The target is a bacterial zinc ribbon domain-containing protein.

Target sequence: MKLENRKQCPYCAEIIDNKAIICKYCQSIIGGGSVEKAGALVRVRVKTYEKIYSGDIFVPQHLDRVSDVINDSRHFIILINAKEESKTTDTPVGFLAINKTIIEWVRLIGT

Starting minibinder sequence: NRLPLSEEERKNLILLSIELSEKMGVPLSTIDAEEYEVTLELRIPKSKRDSFVEQFKKFGVVAKIEEDKNGKVTITFFKPN

All structures and binding effects described here come from computation, not from measurement.

The first step is E22K/I31T. Binder Glu22, in the first helix, only grazes target His75, while Ile31, in the first strand, rests against target Ala97 and shares a backbone hydrogen bond with it. Is this variant predicted to be a stronger binder than the starting sequence?

No, far weaker, and the start remains the parent sequence. The variant cannot be placed reliably on the target. Threonine is smaller and more polar than isoleucine and may cover Ala97 poorly, but the charge reversal at position 22 could also be responsible.

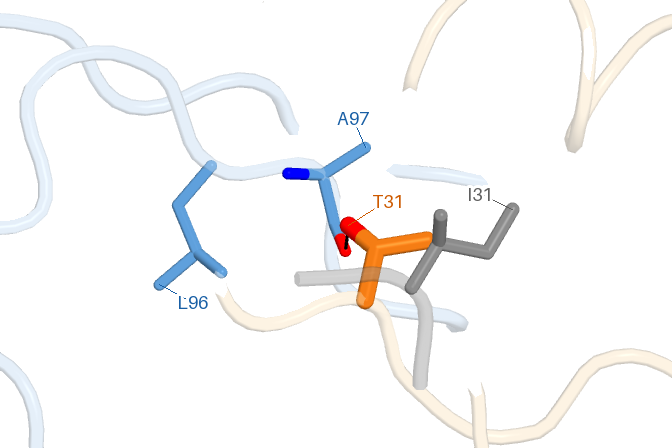
I31T beside target Leu96 and Ala97, with the old side chain in gray, the new one in orange and target residues in blue. Here and below, any dashes link polar atoms that lie close in one sampled model; the description keeps to bonds found in a majority of the models.

Binder Pro27, in the first strand, has no lasting contact with the target. Would you classify the swap P27F as affinity-enhancing, affinity-reducing or neutral in the prediction?

Affinity-enhancing, as modelled, and P27F joins the parent sequence. Phe27 lies against target Asn99 and Ile102. Its large ring probably buries surface that proline leaves uncovered, and removing proline may also suit the strand's backbone.

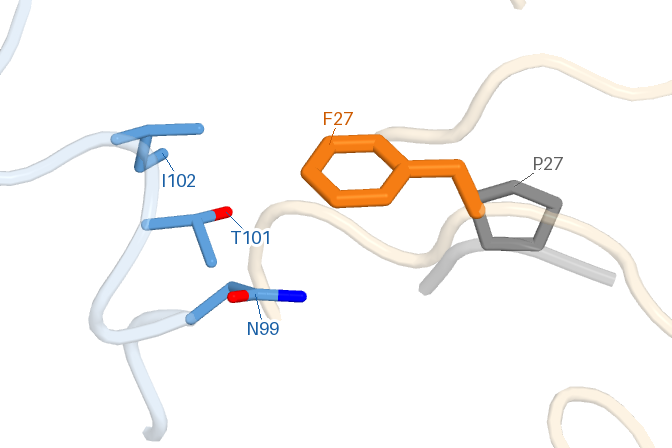
P27F with target Asn99, Thr101 and Ile102.

The swap K11L replaces a lysine in the binder's first helix that just brushes target Gln8. Compared with the parent sequence, does this version have improved predicted binding?

No, computed binding is on a par, and Lys11 stays. Leu11 meets target Lys7, Gln8 and Ile15, and binder Leu15 gains a contact with target Arg6. These added contacts bring no clear benefit, which suggests that covering this patch is worth little.

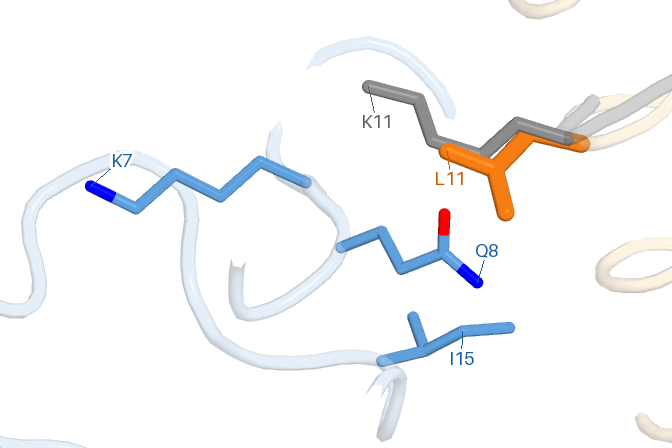
K11L with target Lys7, Gln8 and Ile15.

Next comes A33Q/K58Y. Binder Ala33, in the first strand, sits against target Phe95, and their backbones share a hydrogen bond. Lys58, in the binder's second helix, makes no regular contact. Does modelled binding to the target drop?

Yes, it is predicted to drop steeply, and neither swap is kept. No dependable bound arrangement emerges. Glutamine may be too long and polar for the place that alanine's methyl group fills, although an effect of Tyr58 cannot be excluded.

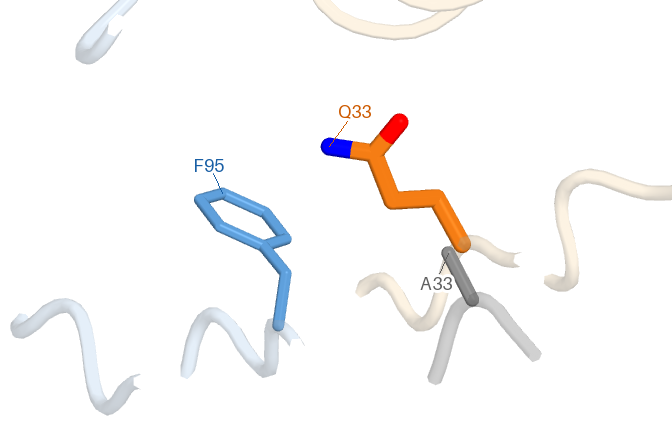
A33Q with target Phe95.

In E19S/A33Y, the binder's first helix loses a glutamate that lightly touches target Arg6, and tyrosine replaces the alanine paired with target Phe95. Is this variant expected to bind more strongly than the parent sequence?

No, the prediction is much weaker binding, so the parent sequence stands. The binder finds no well-defined position. An aromatic ring might seem a natural partner for Phe95, but paired backbones limit where a side chain can go, and tyrosine may crowd the junction. The share due to Ser19 is unknown.

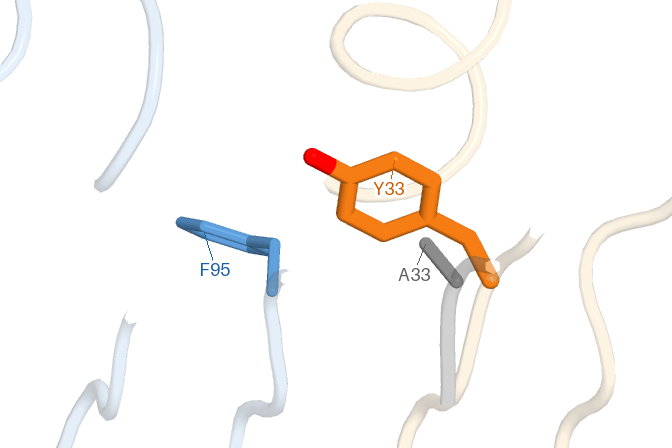
A33Y with target Phe95.

The step S29W/A33S alters two residues of the binder's first strand. Ser29 pairs through its backbone with target Asn99, and Ala33 both pairs with and leans on target Phe95. Is the computed effect affinity-enhancing, affinity-reducing or neutral?

Affinity-reducing, by prediction, and the pair is set aside. Both backbone hydrogen bonds survive, Ser33 still touches Phe95, and Trp29 adds a contact with target Ile102, so the contacts do not explain the loss. A hydroxyl beside the nonpolar ring could be costly, as could the bulk of tryptophan.

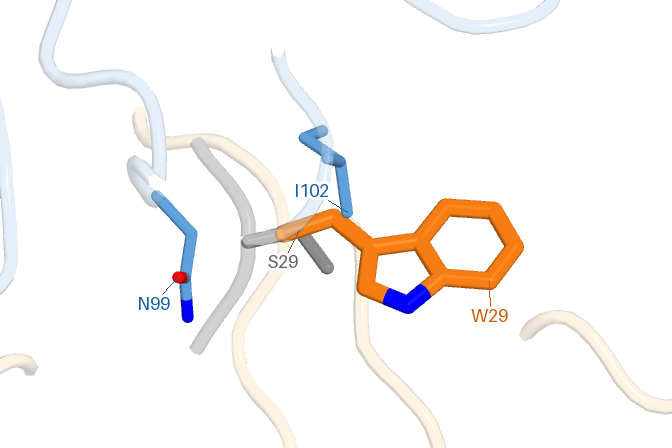
S29W with target Asn99 and Ile102.

Binder Leu28, in the first strand, nestles against target Phe76 and hydrogen-bonds through its backbone to target Asn99, whereas binder Lys58 has no steady partner on the target. Does L28G/K58S improve predicted binding over the parent sequence?

No, modelled binding declines sharply, and both swaps are discarded. The complex has no reliable geometry. Glycine removes the side chain that covers Phe76 and makes a strand more flexible, so it is the likelier cause, though this step does not separate it from Ser58.

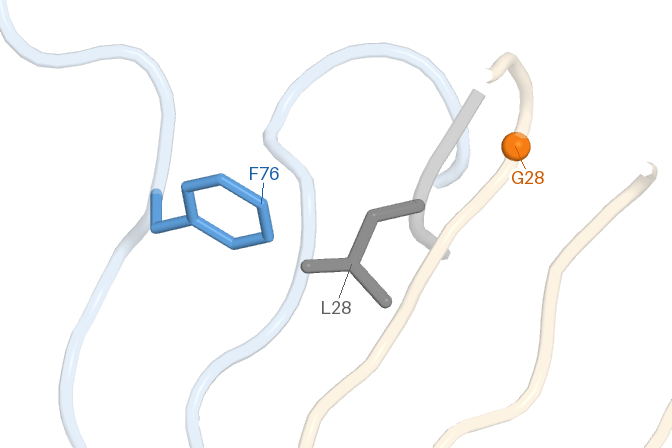
L28G with target Phe76, the variant overlaid on the earlier design's pose.

Consider L15H/L28Y. Leu15, in the binder's first helix, contacts target Ile15, and binder Leu28 engages target Phe76 and Asn99. In your judgment, does computed binding drop?

Yes, predicted binding drops a long way, and both leucines stay. Again no trustworthy placement is found. With both glycine and tyrosine appearing in heavy losses, position 28 may need a medium-sized aliphatic side chain, but each comes with a second swap that could contribute.

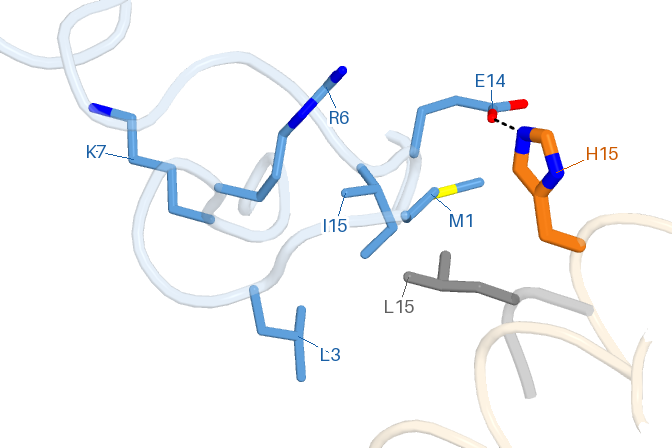
L15H with target Met1, Leu3, Arg6, Lys7, Glu14 and Ile15.

The step F27P/A33M takes away the binder's ring beside target Asn99 and Ile102 and lengthens the side chain facing target Phe95. Is the result a stronger predicted binder than the parent sequence?

No, it is computed to be far weaker, and Phe27 and Ala33 remain. Pro27 has no stable contact. Met33 keeps the backbone bond and the contact with Phe95, but the binder shifts and its Ile14 loses hold of that ring. Undoing the favorable P27F swap probably explains part of the loss, and methionine may add to it by displacing the helix.

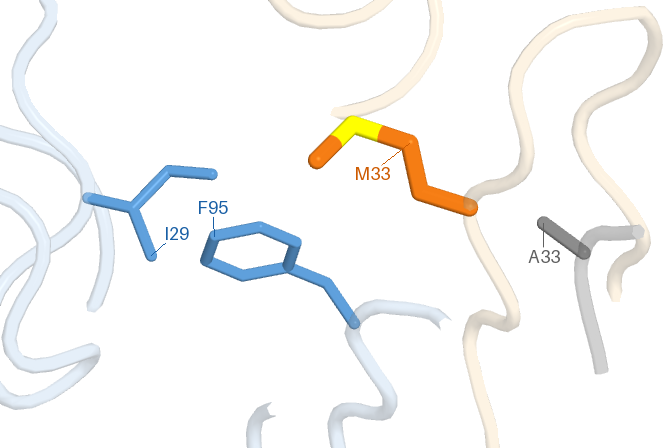
A33M with target Ile29 and Phe95.

In the binder's first helix, Glu22 skims target His75 and Lys23 lies against target Met1. How would you classify E22L/K23W in the model: affinity-enhancing, affinity-reducing or neutral?

It is predicted to be strongly affinity-reducing and is not carried forward. With no convincing bound structure, there are no new contacts to interpret. Replacing two charged residues with hydrophobic ones may disturb how the helix sits, but either swap could be at fault.

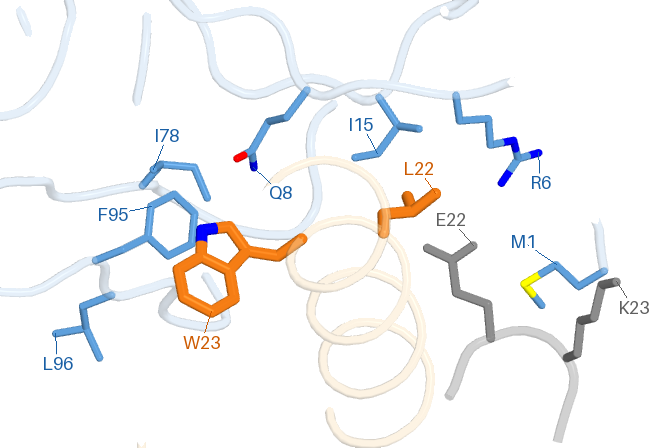
E22L/K23W superimposed on the earlier design's pose, with target Met1, Arg6, Gln8, Ile15, Ile78, Phe95 and Leu96.

The swap E19N puts a shorter, neutral amide in place of the binder glutamate that grazes target Arg6. Can you tell whether predicted binding improves relative to the parent sequence?

It does not: computed binding is about level, and Glu19 is retained. Asn19 makes no persistent contact, and the binder shifts on the target. The charge here appears to matter little, which points toward Tyr33 as the larger problem in E19S/A33Y, although serine is not tested alone.

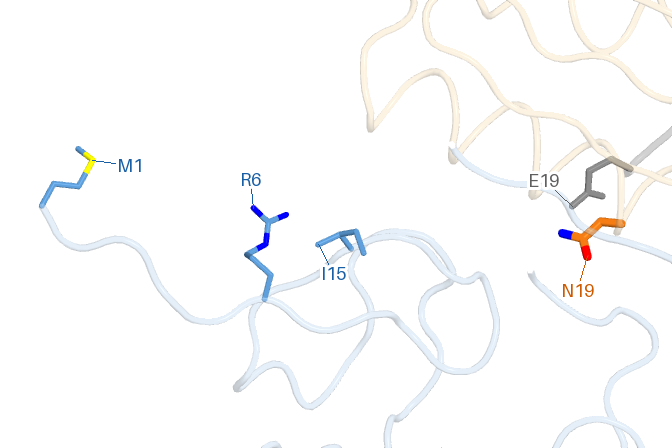
E19N with target Met1, Arg6 and Ile15.

In the binder's first strand, Thr30 rests on target Ile98, and Glu34 has a glancing contact with target Pro92. Judge the T30I/E34Q variant: does modelled binding drop?

No, it is predicted to climb, and both swaps enter the parent sequence. Ile30 contacts target Tyr53 and Ile102, Gln34 settles against target Val93, and binder Ser29 now touches Ile102 as well. Isoleucine keeps threonine's strand-friendly branching while offering more nonpolar surface, which plausibly suits these neighbors. The neutral Gln34 may help too, and the credit cannot be divided.

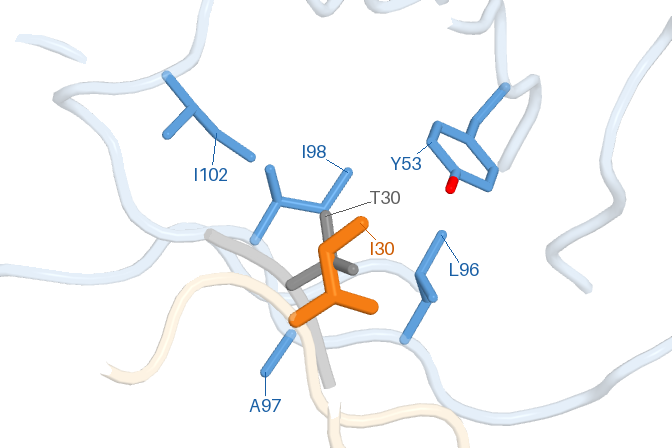
T30I with target Tyr53, Leu96, Ala97, Ile98 and Ile102.

The step L15M/E22L returns to the binder's first helix. In the current parent sequence, Leu15 has no steady target contact and Glu22 only just reaches target His75. Is this variant modelled as a stronger binder?

No, a weaker one, so the parent sequence is unchanged. Neither Met15 nor Leu22 holds a contact with the target, and the interface offers little explanation. Every replacement of Glu22 so far accompanies a loss, hinting that its charge is useful, though it never changes alone.

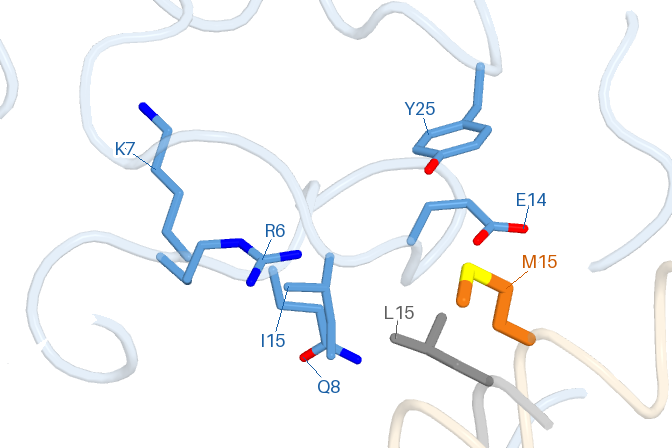
L15M with target Arg6, Lys7, Gln8, Glu14, Ile15 and Tyr25.

Now take E22F/S29L. Binder Glu22 has its faint contact with target His75, while binder Ser29 pairs with the backbone of target Asn99 and touches target Ile102. Is the expected effect affinity-enhancing, affinity-reducing or neutral?

Affinity-reducing, by a wide predicted margin, and neither swap is adopted. The binder's position on the target is left uncertain. The result fits a preference for glutamate at position 22, but it equally fits a dislike of large hydrophobic groups at position 29, where tryptophan also accompanies a loss.

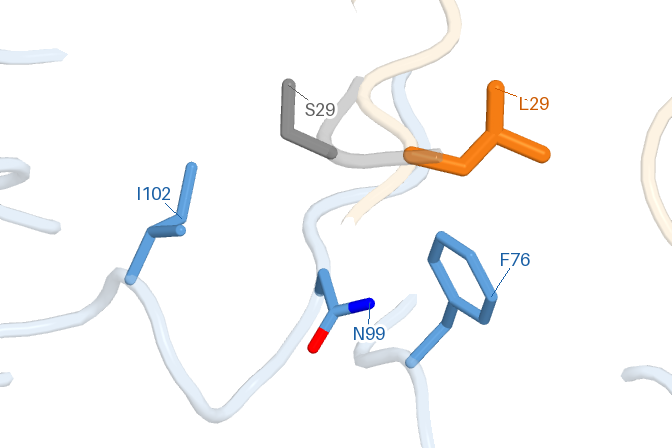
S29L with target Phe76, Asn99 and Ile102, the variant overlaid on the earlier design's pose.

Neither Leu15 nor Lys23 of the binder's first helix keeps a regular target contact in the current parent sequence. Does the L15K/K23R version show improved computed binding by comparison?

No, predicted binding is much the same, and the swaps are left out. Lys15 brushes target Cys26 and Ser28, and Arg23 finds no steady partner. Elsewhere, binder Glu7 and Lys11 meet target Phe95, and binder Ile18 meets target Phe76, without a net gain. Lys15 can probably keep its charge in water, and arginine preserves the charge at position 23, which may explain the tolerance.

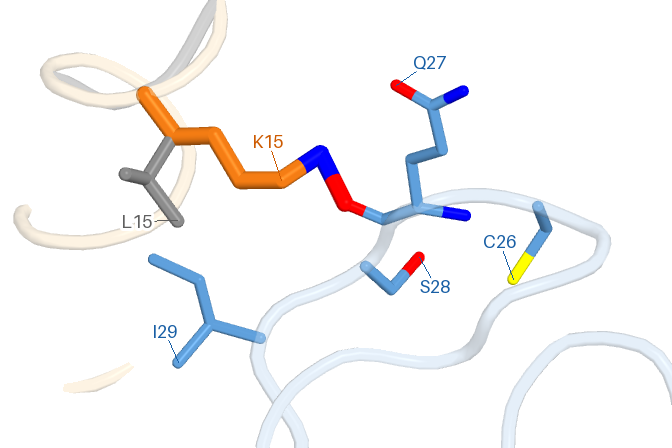
L15K with target Cys26, Gln27, Ser28 and Ile29, the old binder overlaid on the new pose.

The step S29E/D32K changes charges along the binder's first strand. Ser29 bonds to the backbone of target Asn99 and contacts target Ile102, and Asp32 lies against target Leu96. Does predicted binding drop?

No, it climbs greatly in the model, and this variant becomes the parent sequence. Glu29 keeps both of serine's contacts. Lys32 forms a salt bridge with target Glu84 and lies along target Val93 and Leu96. The binder shifts, its Glu41 loses a salt bridge with target Lys51, and Lys32 sits near that same positive charge. Lysine's charged tip and long nonpolar stem may outweigh those costs, but its effect is not isolated from that of Glu29.

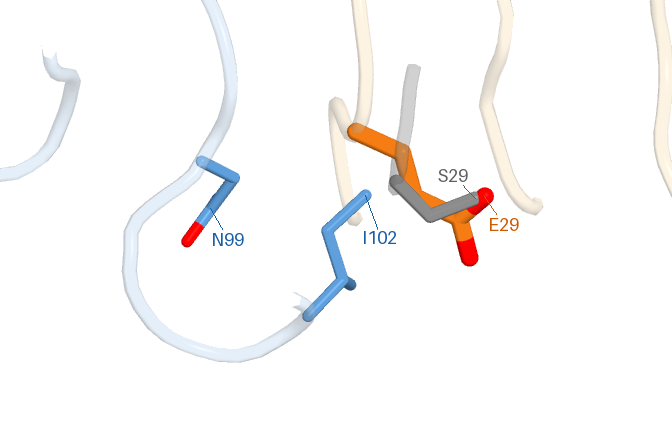
S29E with target Asn99 and Ile102.

Binder Asn12, in the first helix, has no consistent contact with the target. Is the N12L variant a stronger predicted binder than the parent sequence?

No, it is computed to be about equivalent, and Asn12 stays. Leu12 merely grazes target Gln27, and binder Glu41 is no longer close to the like charge of target Glu50. The leucine probably buries too little surface to matter.

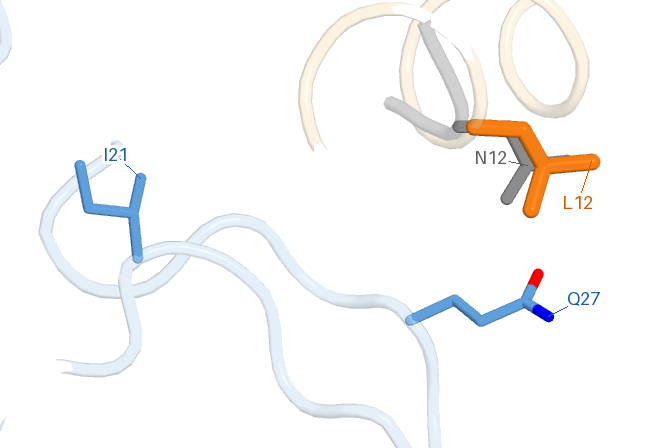
N12L with target Ile21 and Gln27.

The best design of the series carries P27F/S29E/T30I/D32K/E34Q. It is predicted to bind far better than the start, with a confidently modelled interface.

Final sequence: NRLPLSEEERKNLILLSIELSEKMGVFLEIIKAQEYEVTLELRIPKSKRDSFVEQFKKFGVVAKIEEDKNGKVTITFFKPN

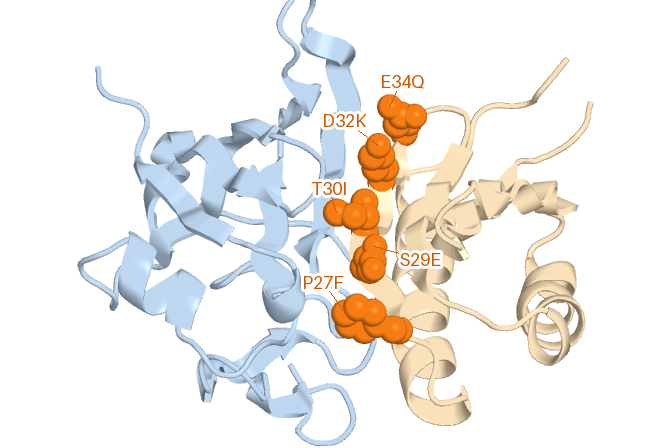
The whole final complex, with the target in pale blue, the binder in pale orange and the side chains that differ from the start as orange spheres.

Against this target, the predictions favor a binder strand that pairs with the target's own, with backbone hydrogen bonds from binder positions 29, 31 and 33 to target Asn99, Ala97 and Phe95. Along it they favor nonpolar side chains of fitting size: Phe27 against target Asn99 and Ile102, Leu28 against target Phe76, Ile30 among target Tyr53, Leu96, Ile98 and Ile102, Ile31 over target Ala97, and the small Ala33 beside target Phe95. The binder's first helix adds cover, with Ile14, Leu15 and Ile18 reaching target Ile29, Ile30 and Phe95 between them.

The favored polar residues on the binder are Glu29, Lys32 within reach of target Glu84, and Gln34, which hydrogen-bonds to the backbone of target Pro92 and Val93. Of the retained swaps, only P27F is shown to help by itself.

The predictions give no clear reward for extra leucines at binder positions 11 and 12. They disfavor variants that enlarge Ala33, replace Leu28 or Glu22, put threonine at position 31 or place a bulky hydrophobic residue at position 29, though each of these cautions rests on swaps made in pairs.